# Side-chain replacements in a minibinder against Repetin

The starting design is a 67-residue minibinder that sits against Repetin, from Actinomadura, using its second helix, its first two strands and its C-terminal loop. All effects on binding described here are predictions made by evaluating modelled interfaces, so neither structures nor outcomes are measured.

Target sequence: MLMALAPALARDPGPAIPRAAHQGQDAPQIRQSVRGTAGYVSPPESGYPGDRIQFRFDARNVFKPDGVKSSGTFHVWHFTKDGRTGAEFTGRVTCLLASGDHATVTGRITRAVVGTVPKDPRVAFTVVGNGSANRIGYAGGQWGWSDVADCLGPVPFAPIGFGRFAVDPAGM

Starting binder: MEKLLKKIKEKLGDRITEEDLENIKLHLQHNKAIEFFLFKNKKPGVRVQAEEKKDGSVKVTVKEIKL

Here is the predicted structure of the unmutated complex.
Amino acid sequence: MLMALAPALARDPGPAIPRAAHQGQDAPQIRQSVRGTAGYVSPPESGYPGDRIQFRFDARNVFKPDGVKSSGTFHVWHFTKDGRTGAEFTGRVTCLLASGDHATVTGRITRAVVGTVPKDPRVAFTVVGNGSANRIGYAGGQWGWSDVADCLGPVPFAPIGFGRFAVDPAGM
Amino acid sequence: MEKLLKKIKEKLGDRITEEDLENIKLHLQHNKAIEFFLFKNKKPGVRVQAEEKKDGSVKVTVKEIKL
Repeated sequence: MLMALAPALARDPGPAIPRAAHQGQDAPQIRQSVRGTAGYVSPPESGYPGDRIQFRFDARNVFKPDGVKSSGTFHVWHFTKDGRTGAEFTGRVTCLLASGDHATVTGRITRAVVGTVPKDPRVAFTVVGNGSANRIGYAGGQWGWSDVADCLGPVPFAPIGFGRFAVDPAGM
Repeated sequence: MEKLLKKIKEKLGDRITEEDLENIKLHLQHNKAIEFFLFKNKKPGVRVQAEEKKDGSVKVTVKEIKL
């Protein structure tokens, strides 16, 4: 099949299209995002000392007069200290809200690459990004909690030890 | 938990509903701390950080954000 397209592909990305301005639409919509891959090594006092916990976000939203619409994906890895993947899952973002360098990202697990999707697939992440001292927090059914609500999450309790998160609060 | 919830209600006033508080209580059953955002039509949005410290004292920080 040809997907044809073509090219379209190729076609006409060229001109910066001014068409958005012609929709009779109002002011540009505010859009926030969280992107990046980062994680930490579990400290000696944890239940899994030496294991690596890694998070990737590609989350975004759009502010509208009657609500915020969010989308995107998240991906979590738990690597055992001997180099095997002990758990790995992905899912969809249901809510993103950001302010300054902080964001809350909630969602639902849709696939377990290693392990199983929990009965309550809801998850919450909190992210401190940008800067030199990133942090992450997480909660939800994967970790024995339930009833995660959109854009509610724990204080970001874990310092990031590798990678970085980029938070764009769009001025908020 | 009750001290922290009281402080949250005190700081937020009419910005927080009973439903919001119930969701916060559920979260706090698993953690001594919570961070959340509230966006309301008639008032600016806020980011809230709330925590019960090891000595039993509570801290609630509210930061207004531009909508």

In the binder's first strand, E35 makes a backbone-to-backbone hydrogen bond with target G153, while A33 touches target V155. Binder F37 covers target L97, A98, S99, A103 and T104, and binder F39 meets target F63, L97 and M172.

The second helix lies along target W145, D147, A149 and L152, the last also contacted by binder F36. From the second strand, R47 hydrogen-bonds to target H102 and the backbone of target S99. In the binder's tail, I65 and L67 rest on target M172.

Each round is compared with the reference, meaning the best design so far.

## Round 1: E35R

With E35R, the binder is predicted to bind more weakly than the starting design. The original glutamate pairs its backbone with target G153, whereas the variant cannot be placed reliably. Arginine has the same backbone groups, so its bulk or reversed charge may be the problem.

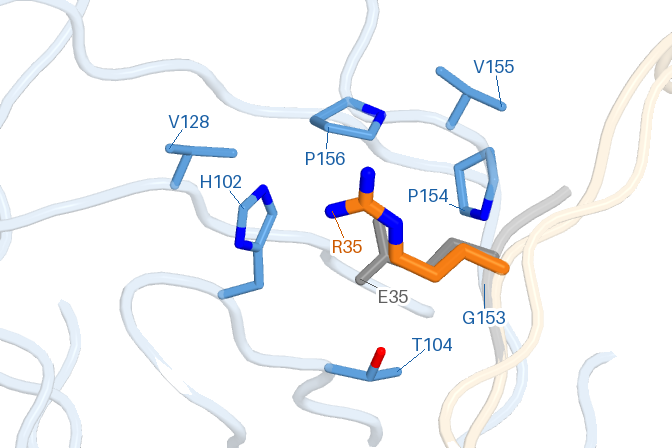
E35R, with the old side chain in gray, the new one in orange and target residues, including H102, T104 and G153, in blue. In every panel, a dashed line is a polar contact in that particular model; only those that persist from model to model count as bonds in the text.

## Round 2: E35A

E35A is computed to be unfavorable. Alanine could in principle keep the backbone bond to target G153, but no dependable binding arrangement emerges. Together with round 1, this suggests that the side chain matters here, and that simply removing the negative charge does not help.

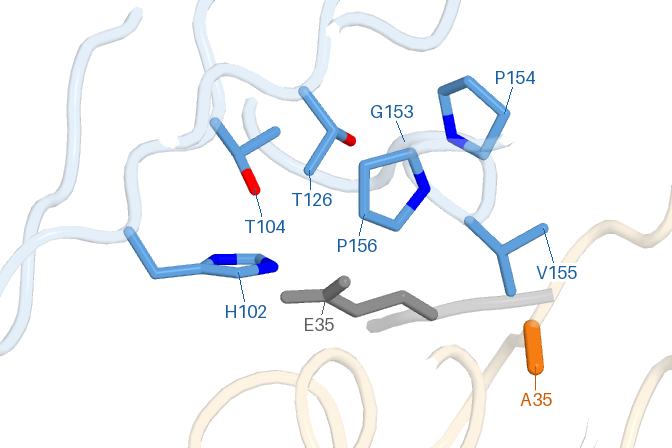
E35A beside target H102, T104, T126 and G153.

## Round 3: K66R

K66R leaves predicted binding about the same and is not kept. Lysine and arginine both only graze target M172 from the binder's tail, which fits a conservative replacement at the edge of the interface.

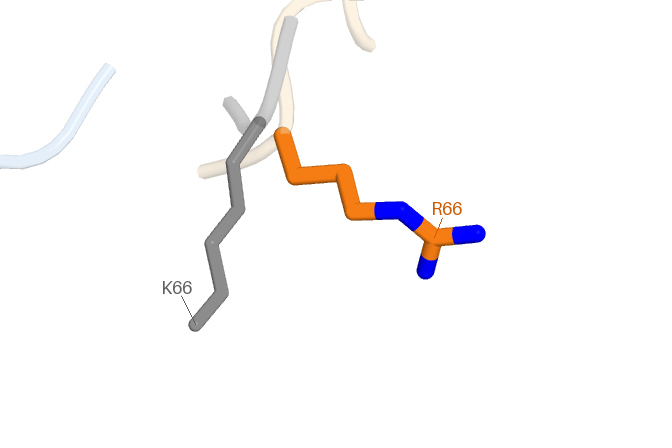
K66R, with no target residue near enough to draw.

## Round 4: I24P+K66R

The pair I24P+K66R is predicted to bind more weakly. In the reference, binder I24 leans on target L152 and binder K66 brushes target M172; the variant's placement is uncertain. Since K66R alone changes little, suspicion falls on the proline, which lacks the backbone NH that a helix uses for hydrogen bonding.

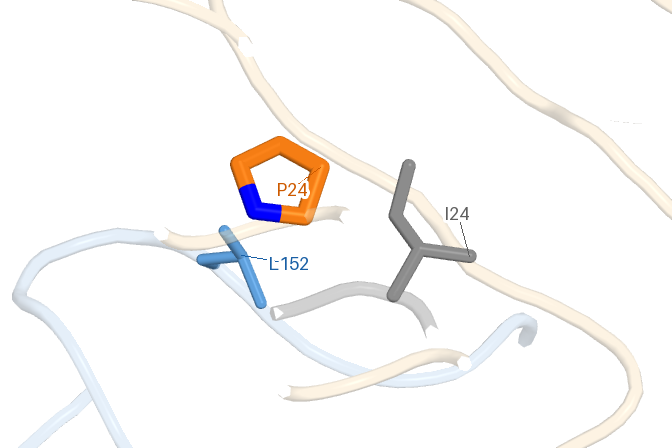
I24P next to target L152.

## Round 5: I65N

The replacement I65N is computed to be unfavorable. Binder I65 lies against target S99 and M172, and the asparagine variant has no trustworthy pose to compare. A polar amide is plausibly a poor substitute for a hydrocarbon beside methionine.

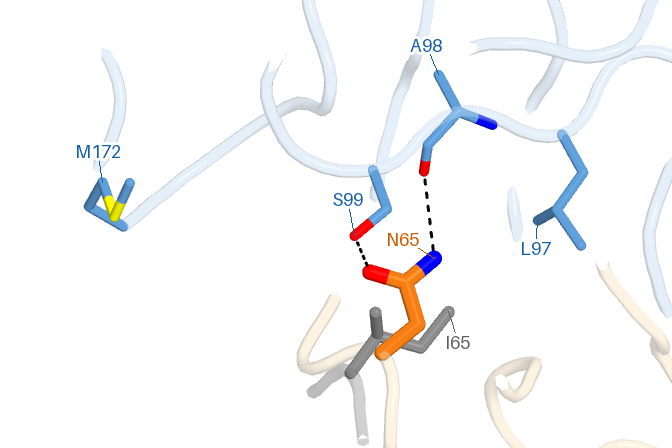
I65N with target L97, A98, S99 and M172.

## Round 6: A50Q

A50Q gives a design predicted to bind more weakly. This second-strand alanine makes only marginal contact with target V155, and the variant's contacts are unresolved. Glutamine may crowd its surroundings, but the contacts do not establish a cause.

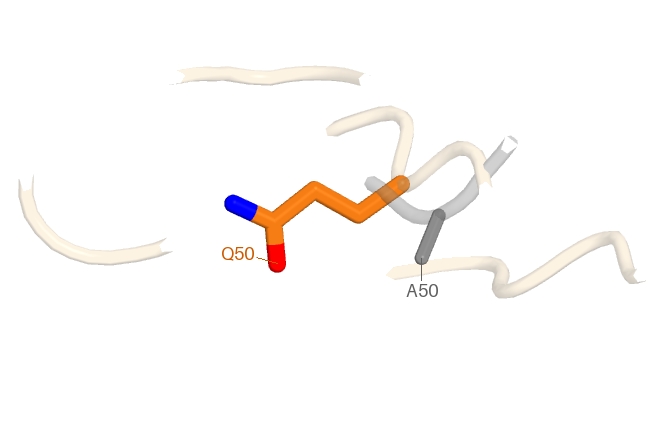
A50Q laid onto the earlier design's pose, with no target residue close enough to show.

## Round 7: N23I

N23I is computed to be unfavorable, so the starting design remains the reference. The asparagine sits against target A149 and L152, while the isoleucine variant finds no convincing placement. Nonpolar neighbors do not guarantee that a nonpolar replacement helps; the branched shape may fit this helical site poorly.

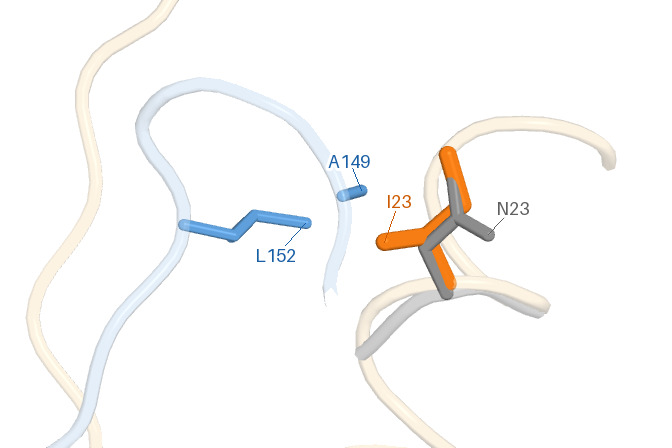
N23I superimposed on the earlier design's pose, near target A149 and L152.

## Round 8: E35M

The E35M variant is predicted to bind more tightly and becomes the reference. Methionine keeps the backbone bond to target G153 and adds packing against target H102 and T126. The binder also shifts, bringing its H27 against target P154.

A flexible, nonpolar side chain seems to suit this site. It can reach a surface that alanine is too short for, without bringing in the charge of glutamate or arginine.

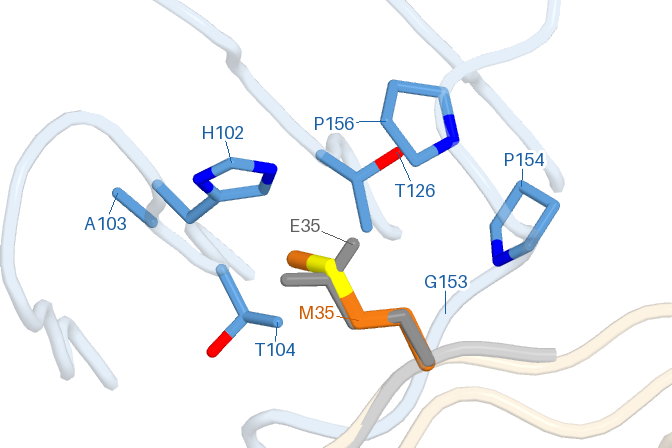
E35M among target H102, T104, T126 and G153.

## Round 9: G45P

Added to the E35M reference, G45P is computed to be strongly unfavorable. Binder G45, in the second strand, has no persistent target contact, and the variant cannot be positioned with confidence. Proline may forbid a backbone shape that glycine allows.

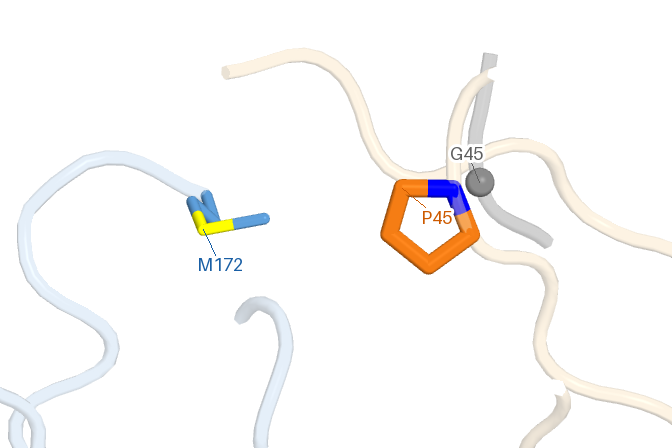
G45P overlaid on the earlier design's pose, with target M172.

## Round 10: H27A

H27A is computed to be favorable, making E35M+H27A the reference. The histidine contacts target W145, L152, G153 and P154; alanine keeps only W145 and L152. The pose adjusts, and binder M35 now also reaches target V155.

Losing contacts at one position can therefore accompany an overall gain. A methyl group may fit the tryptophan and leucine better than a bulky polar ring does.

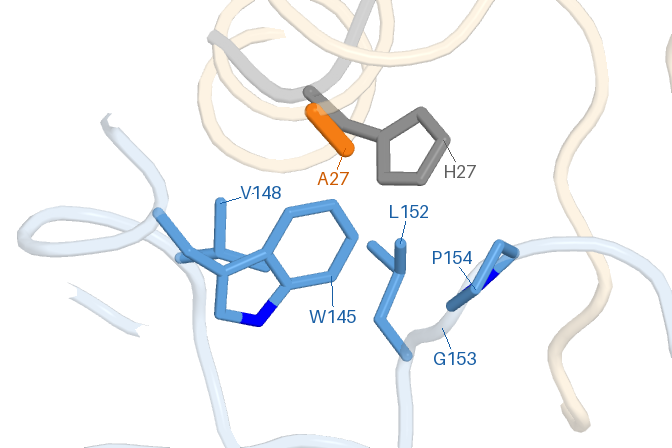
H27A facing target W145, L152, G153 and P154.

## Round 11: I34T+K66Y

With I34T+K66Y, the design is predicted to bind far more weakly. In the reference, binder I34 presses on target L152 and G153, while binder K66 skims target G171 and M172. The variant yields no reliable pose. Poorer nonpolar packing at position 34 is a reasonable guess, but neither replacement is tested alone.

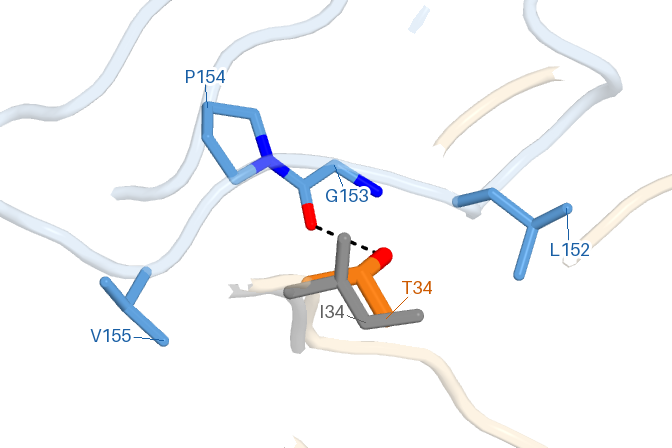
I34T alongside target L152, G153, P154 and V155.

## Round 12: G45P

G45P, now on the E35M+H27A reference, is predicted to bind much more weakly. Where glycine has no lasting contact, proline lightly touches target M172, and in the shifted pose binder R47 gains a hydrogen bond to target H102. These contacts do not explain the loss, although backbone strain would fit both G45P results.

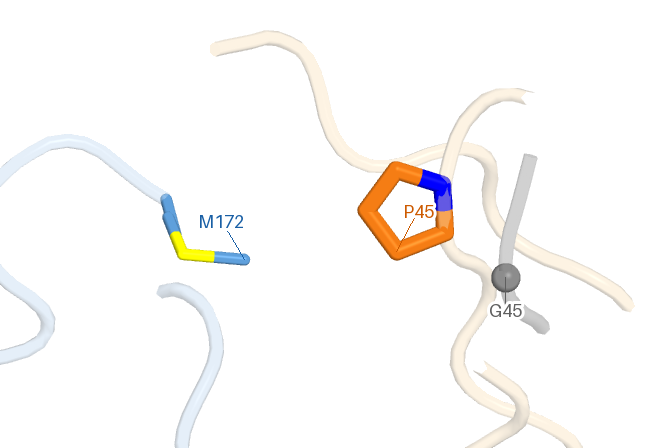
G45P near target M172.

## Round 13: A27D

A27D is computed to be highly unfavorable. Alanine nestles against target W145 and L152, and with aspartate the binding arrangement becomes uncertain. Burying a carboxylate against nonpolar groups is costly, so the histidine, alanine and aspartate results together suggest a preference for something small and nonpolar.

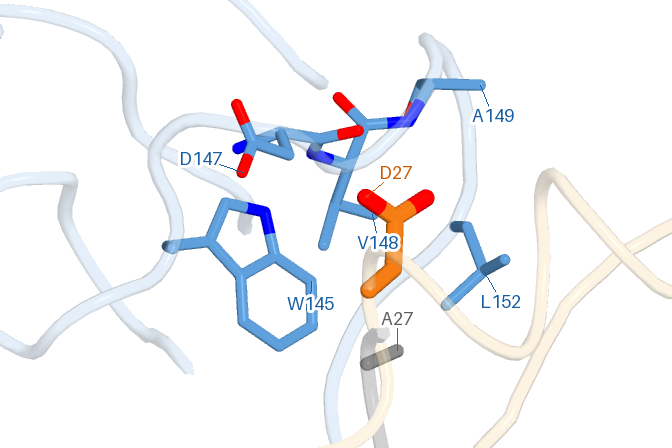
A27D placed on the earlier design's pose, with target W145, D147 and L152.

## Round 14: I24E+A33P

The combination I24E+A33P is predicted to bind far more weakly. Binder E24 packs against target L152, which I24 only grazes in the current reference. Binder P33 retains alanine's packing and backbone bond with target V155, and binder F39 trades target M172 for V68.

The contacts offer no clear explanation. A charge beside leucine or a proline in the strand could be responsible, and this round cannot separate them.

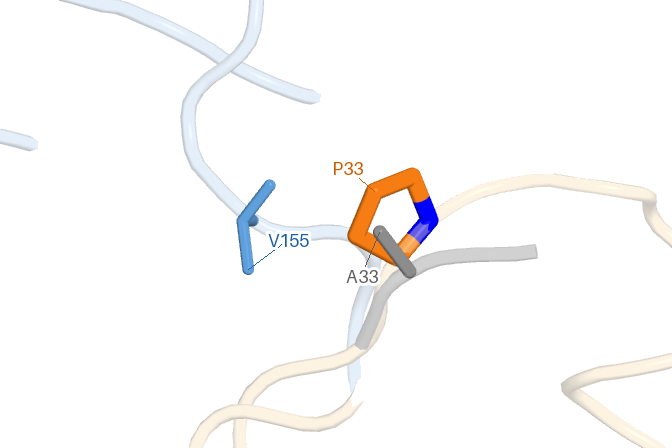
A33P beside target V155.

## Round 15: M35Q

M35Q is computed to be very unfavorable. Glutamine keeps the backbone bond to target G153 and adds a hydrogen bond to target T104, but gives up methionine's packing on target H102, T126 and V155. As the pose moves, binder F37 also loses target A103. The two side chains are similar in length, which suggests that nonpolar packing is worth more here than the new hydrogen bond.

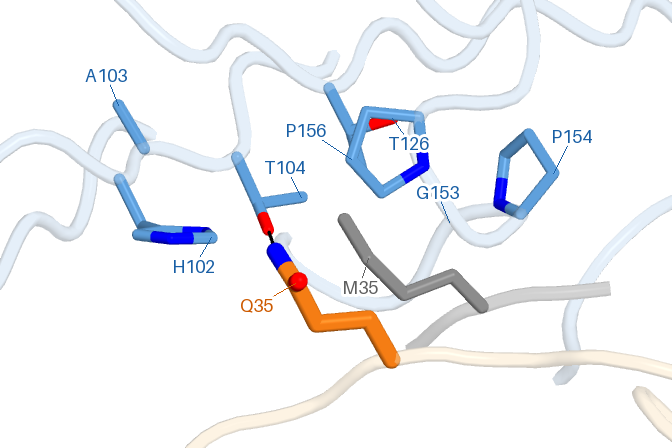
M35Q with target H102, T104, T126 and G153.

## Round 16: L26K+K59E

The design carrying L26K+K59E is predicted to bind more tightly, and both replacements are kept. Binder K26 lies against target D147, as leucine does in the reference. Position 59, in the binder's third strand, has no steady contact before or after.

The pose shifts: binder F39 moves from target M172 to V68, and binder P44 gains target F63. Meanwhile, binder M35 loses target V155 and binder F37 loses target A103. Lysine beside aspartate suggests charge attraction, but no salt bridge is identified, and neither replacement can be credited alone.

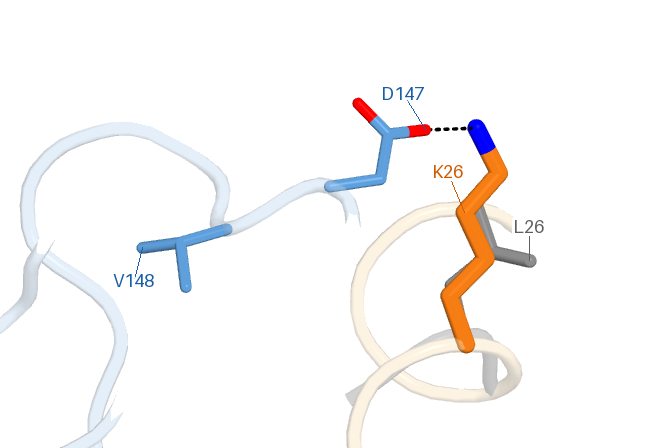
L26K next to target D147 and V148.

## The final design

The best design overall is L26K+H27A+E35M+K59E. It is predicted to bind far more tightly than the starting design, and its interface is modelled with confidence.

Final binder: MEKLLKKIKEKLGDRITEEDLENIKKALQHNKAIMFFLFKNKKPGVRVQAEEKKDGSVEVTVKEIKL

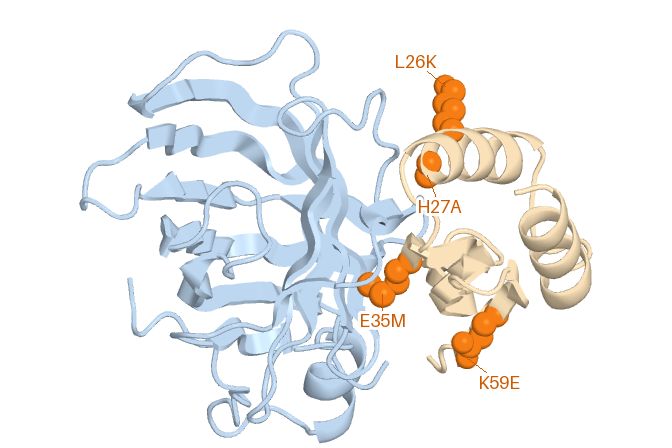
The whole final complex, with the target in pale blue, the binder in pale orange and the side chains that differ from the start as orange spheres.

## What this target wants from a binder

The predictions favor a binder strand whose backbone bonds to target V155 and G153 through positions 33 and 35. At 35, they favor a long, flexible, nonpolar side chain reaching target H102 and T126. Binder F36, F37 and F39 supply aromatic packing around target L152 and L97, while binder H30 and R47 hydrogen-bond to the backbones of target G144 and S99, respectively. None of those five is varied, so their best identities remain open.

On the binder's helix, the predictions favor a small nonpolar residue at 27 against target W145 and L152, and asparagine over isoleucine at 23. Lysine at 26, near target D147, is supported only together with K59E. In the tail, nonpolar I65 is preferred to asparagine beside target M172.

The computed results argue against charged, polar or very short side chains at binder position 35, aspartate at 27, glutamine at 50, and proline at 45 and probably 24. I34T+K66Y and I24E+A33P are disfavored as pairs, with the contribution of each replacement unknown.